Mutating a nanobody against a Mumia DUF5063 protein

The target is a DUF5063 domain-containing protein from Mumia.

Target sequence: MSETTDDELAAVGNAFAEDVEAVLEGLRSLDGMTDPEEVVAGLLVEVSRALTIGARMAAMPRLVPPDRYEPDIGPDIDLDDVRVRLASVLDGFDTYVEVFDPYDDPAAPAAYRISDDVISLAAALAHGMQHARAGRPIEALWWWQFSFLSSWGGETTSALRALQSVISRDRIVGATPAMSPEEPPPDAL

Starting nanobody, numbered sequentially along the chain: QVQLQESGGGLVQPGGSLTLSCAASGYTSSITAVGWFRQAPGKENEGVAAINLRSGATTYADSVKGRFTISRDNAKDTVYLRMNSLKPEDTAIYYCASMVLDVGGRKYRMFWGQGTQVTVSS

All structures and binding effects here are computed, so experiments might show something different.

Round 1 makes Val103→Arg in the binder's CDR3, and with it in place the binder is predicted to bind far more loosely. Val103 has no steady partner on the target, and the variant cannot be placed reliably, so contacts do not explain the loss. A long, positive side chain may be unwelcome here. The starting sequence remains the working design.

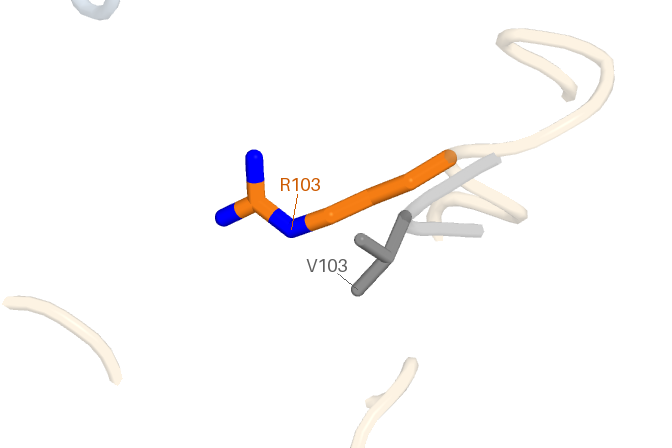
Val103→Arg, with the old side chain gray and the new one orange; target residues, blue in the close-ups, are too distant to appear here. Only one of the repeated predictions is pictured each time, with dashes for its possible hydrogen bonds; a bond that most other predictions lack is treated as absent in the text.

Round 2 tests Lys107→Tyr in CDR3, and the bottom line is much poorer predicted binding. Lys107 lies against target Ile73 and forms a salt bridge with target Asp76. Neutral tyrosine cannot keep that charge pair, which may be why no dependable binding arrangement emerges. Lysine stays.

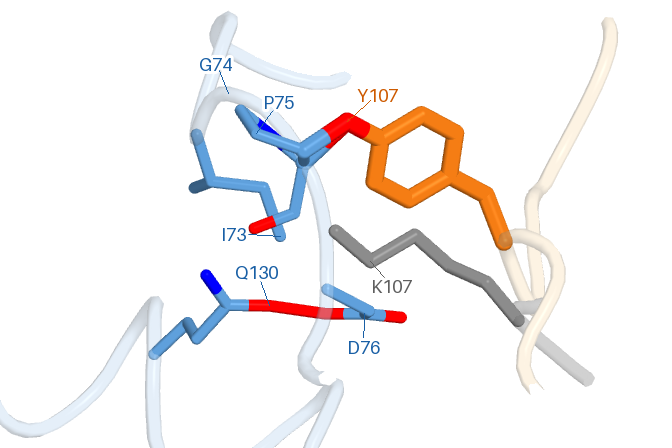
Lys107→Tyr, with target Ile73, Pro75, Asp76 and Gln130.

Round 3 combines Ala33→Gly + Tyr108→Lys + Arg109→Lys, and predicted binding drops steeply. Ala33 in CDR1 and Arg109 in CDR3 only graze the target. Tyr108, however, rests against target Ala123, Ala124, His127 and Trp143 and hydrogen bonds to His127 and Ser151. Losing its ring is a plausible cause, but the mutations come together and the variant's placement is uncertain. None is kept.

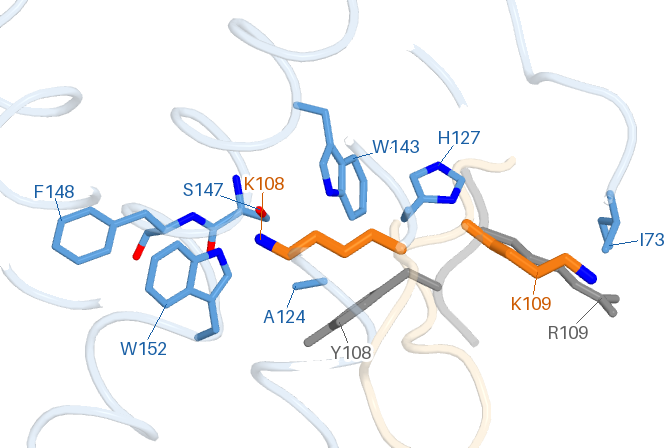
Tyr108→Lys + Arg109→Lys, overlaid on the earlier complex, with target Ile73, Ala124, His127 and Trp143.

For round 4, Gly105→Asn in CDR3, the predicted outcome is a gain of affinity. Glycine brushes target Leu79, and asparagine brushes both Ile77 and Leu79. Elsewhere, binder Arg54 settles against target Glu155. Such small changes do not clearly explain the gain. Asn105 joins the working design.

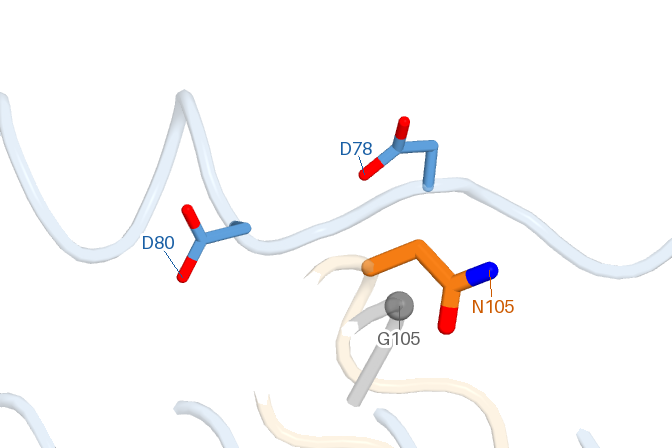
Gly105→Asn, with target Asp78 and Asp80.

With Gly104→Glu in round 5, the binder is expected to hold the target more loosely. Either residue at this CDR3 position only skims target Asp80, while binder Met110 loses contact with target Trp142. An added negative charge or a less flexible loop could contribute, but the cause is unclear. The working design is unchanged.

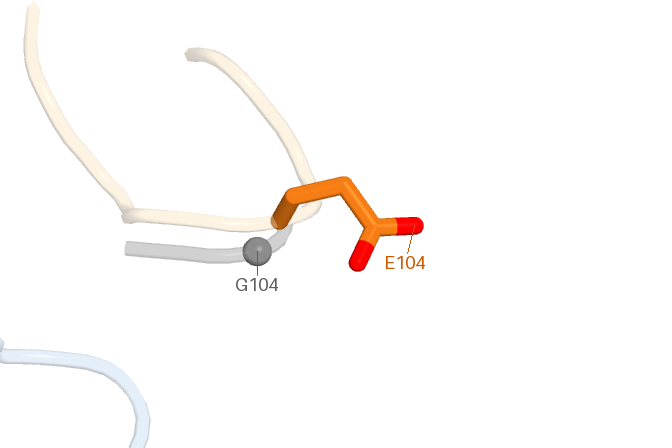
Gly104→Glu, with no target residue near enough to draw.

The verdict on round 6, Arg109→Gly in CDR3, is improved predicted binding. Arginine lightly touches target His127, and glycine makes similarly faint contacts with Glu70, His127 and Trp143. Binder Gln39 and Asn45 now engage target Arg68, and binder Met99 meets target Ser151, although binder Leu101 and Arg106 give up some packing. Removing a bulky, little-used side chain may let the interface resettle. Gly109 is carried forward.

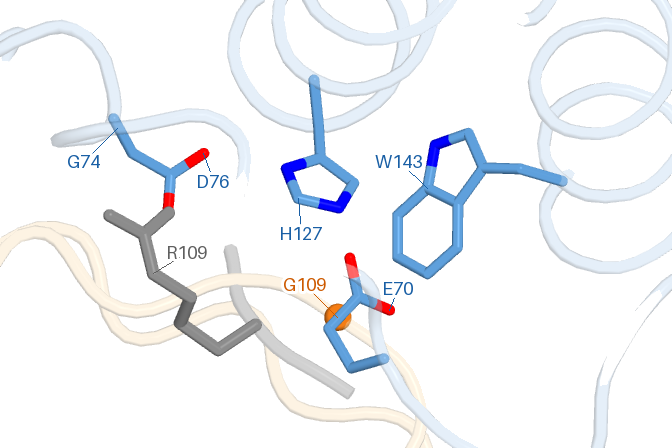
Arg109→Gly, with target Glu70, Asp76, His127 and Trp143.

In round 7, given Val103→Trp, modelled binding falls. In the working design, Val103 now nestles against target Leu79, Asp80 and Ile119. Tryptophan keeps Ile119 but trades the others for Arg83 and Asp116, suggesting that its double ring is too large to sit beside Leu79. A new salt bridge from binder Arg54 to target Asp117 apparently does not compensate, and the mutation is dropped.

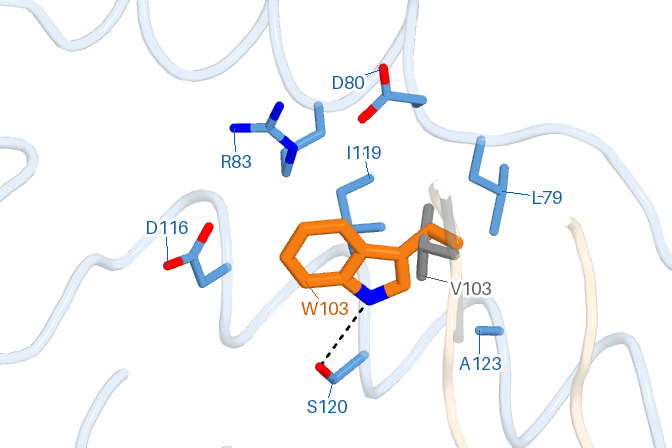
Val103→Trp, with target Leu79, Asp80, Arg83, Asp116 and Ile119.

For round 8, Val103→Phe + Gly104→Glu + Phe111→Val, all in CDR3, the prediction is higher affinity. Phe103 keeps target Leu79 and Ile119 and exchanges Asp80 for Ala123, a nonpolar setting that suits a phenyl ring. Glu104 has no steady partner, and Val111 gives up the old contact with target Glu70. Binder Arg54 also gains a salt bridge to target Asp117. Phe103 is an appealing explanation, since Gly104→Glu alone was unfavorable earlier, but no variant isolates it. All three enter the working design.

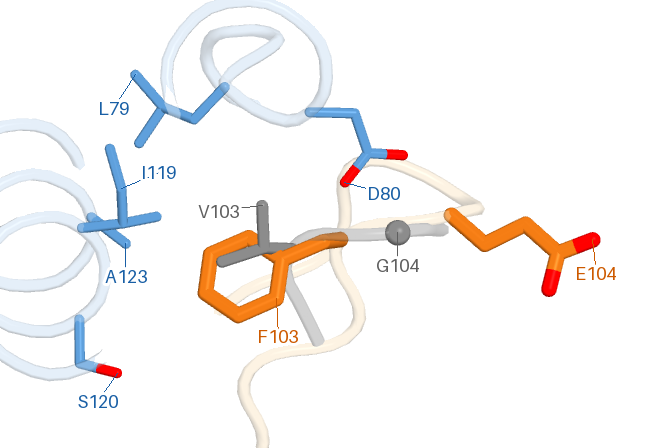
Val103→Phe + Gly104→Glu, with target Leu79, Asp80, Ile119 and Ala123.

Once Phe103→Arg is made in round 9, the binder is predicted to bind much more weakly. The ring's contacts with target Leu79, Ile119 and Ala123 vanish, and the new positive charge lands near target Arg83. Lost hydrophobic packing and charge repulsion probably act together, and the repulsion could also account for round 1. Phenylalanine stays.

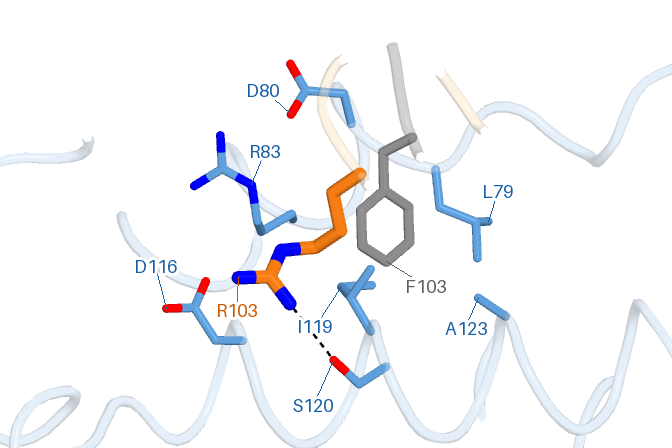
Phe103→Arg, with target Leu79, Arg83, Ile119 and Ala123.

Round 10 tries Arg106→Trp in CDR3, and the result is far poorer computed binding. Arg106 runs along target Pro75, Asp76 and Asp78, hydrogen bonding to the Asp76 backbone. Tryptophan instead hydrogen bonds to target Asp80 and lies against Arg83, Asp116, Ile119 and Ser120, while binder Leu101 loses target Ser120 and Ala123. The new contacts seem a poor trade for arginine's hold on the acidic loop, and Arg106 is retained.

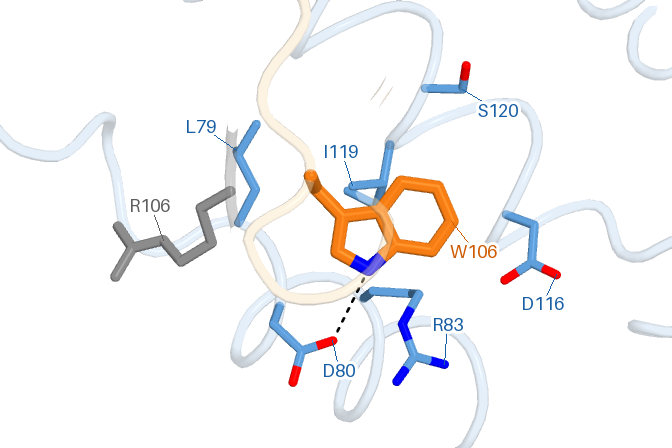
Arg106→Trp, with the two binders overlaid beside target Asp80, Arg83, Asp116, Ile119 and Ser120.

With Phe103→Lys in round 11, predicted binding drops sharply. Like arginine, lysine forfeits the nonpolar contacts and brings a positive charge close to target Arg83. Binder Leu101 again comes away from target Ser120 and Ala123. The agreement between two basic residues suggests that this site disfavors positive charge, and Phe103 remains.

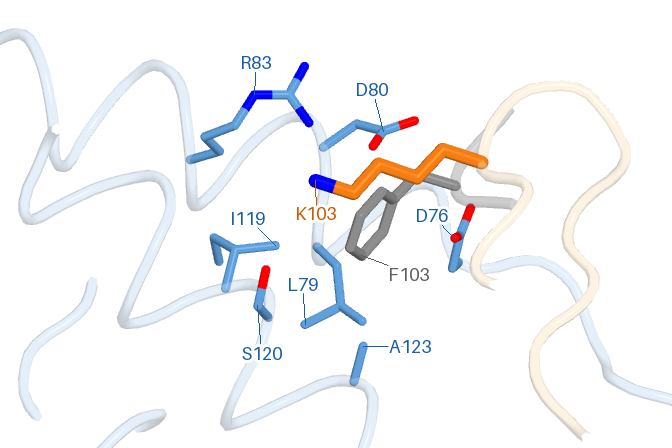
Phe103→Lys, with target Leu79, Arg83, Ile119 and Ala123.

For round 12, Asn52→His in CDR2, the predicted outcome is a loss of affinity. Asn52 hydrogen bonds to the backbone of target Ser150 and Ser151. Histidine touches target Phe100 and Ser151 and bonds to Glu155 instead. The compact amide appears to fit that stretch of backbone better than a ring does, and it is kept.

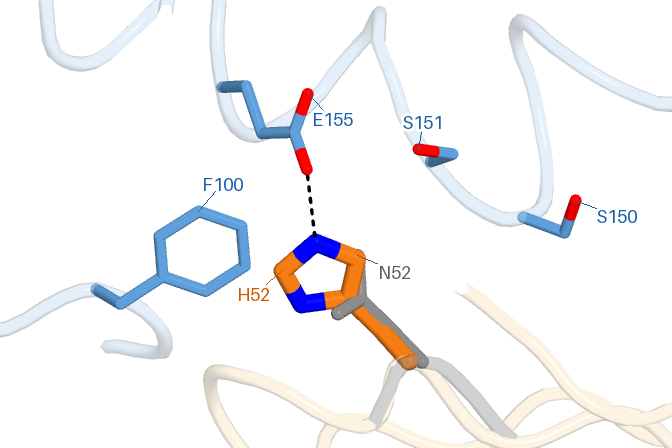
Asn52→His, with target Phe100, Ser150, Ser151 and Glu155.

Carrying Arg54→His + Ser55→Leu + Met110→Asn in round 13, the binder is expected to bind far less tightly. In CDR2, Arg54 forms salt bridges with target Asp117 and Glu155, and Ser55 touches target Phe100. In CDR3, Met110 lies against target Trp142, Trp143 and Phe146. The variant has no trustworthy placement, so lost charge pairing, crowding and a polar group among aromatic rings are all possible causes. All three mutations are discarded.

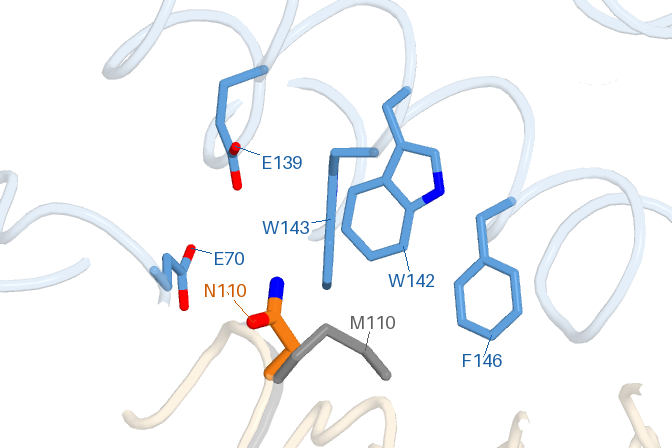
Met110→Asn, with target Glu70, Trp142, Trp143 and Phe146.

The bottom line on round 14, Phe103→Lys + Arg106→Trp + Met110→Ile, is much poorer predicted binding. The binder shifts on the target, Lys103 finds no steady partner, and Trp106 again leaves target Asp76. Ile110 keeps the backbone hydrogen bond to target Glu70 and touches both tryptophans, but misses Phe146. The first two mutations were each very costly alone, so isoleucine's own effect cannot be judged. The working design stands.

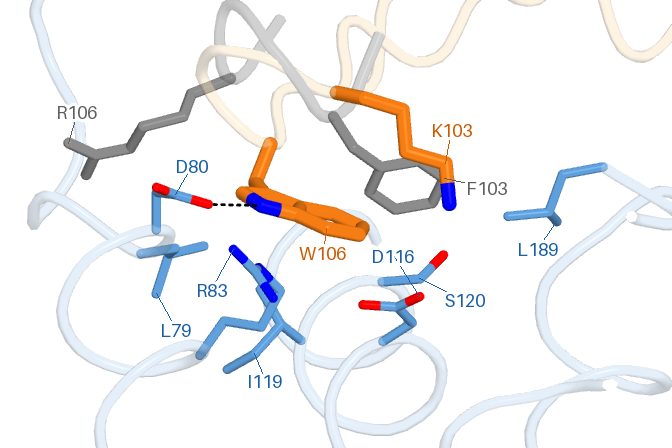
Phe103→Lys + Arg106→Trp, with the two binders overlaid beside target Leu79, Asp80, Arg83, Asp116 and Ile119.

In round 15, given Asn52→Tyr, modelled binding falls a long way. The variant cannot be positioned with confidence, leaving no new contacts to inspect. As with histidine, a larger ring probably disrupts the hydrogen bonds to target Ser150 and Ser151. Asparagine stays.

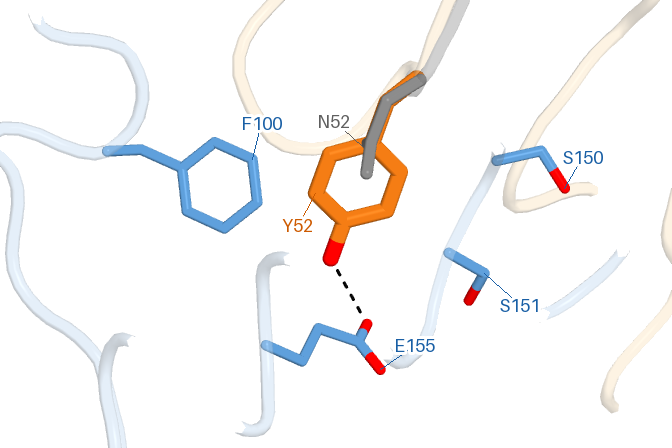
Asn52→Tyr, with target Phe100, Ser150, Ser151 and Glu155.

The best design overall is the one from round 8, carrying Val103→Phe + Gly104→Glu + Gly105→Asn + Arg109→Gly + Phe111→Val. It is predicted to bind far better than the start, and its interface is modelled with confidence.

Final sequence: QVQLQESGGGLVQPGGSLTLSCAASGYTSSITAVGWFRQAPGKENEGVAAINLRSGATTYADSVKGRFTISRDNAKDTVYLRMNSLKPEDTAIYYCASMVLDFENRKYGMVWGQGTQVTVSS

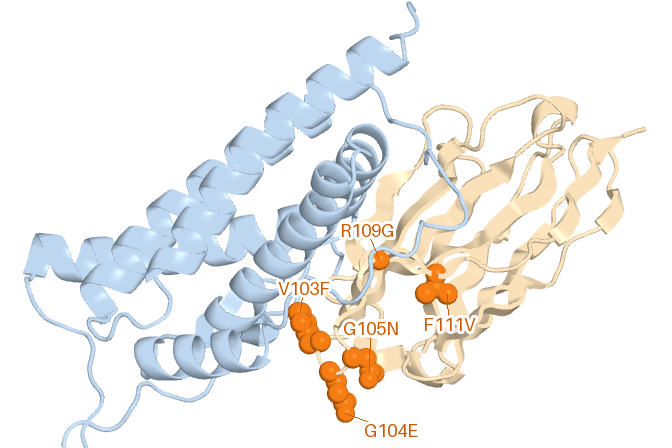
The final complex, with the target pale blue, the binder pale orange and the side chains that differ from the start as orange spheres.

The predictions favor a binder whose CDR3 covers the target's nonpolar surfaces and hydrogen bonds to its acidic loop. Binder position 103 suits a hydrophobic side chain no larger than phenylalanine, set against target Leu79, Ile119 and Ala123. Arginine at binder position 106 holds the backbone of target Asp76, lysine is preferred to tyrosine at 107, and asparagine at 105 and glycine at 109 help despite little direct contact. Binder Tyr108 against target His127, and binder Met110 against target Trp142, Trp143 and Phe146, also appear important, though neither was mutated alone.

In CDR2, the predictions favor a small amide at 52 for the backbone of target Ser150 and Ser151, and probably arginine at 54 for target Asp117 and Glu155. Binder framework residues Phe37, Asn45, Tyr95 and Trp112 complete the modelled interface around target Pro65 and Arg68. The changes to avoid are positive charge or tryptophan at binder position 103, and bulky rings at 52, 106 and 107.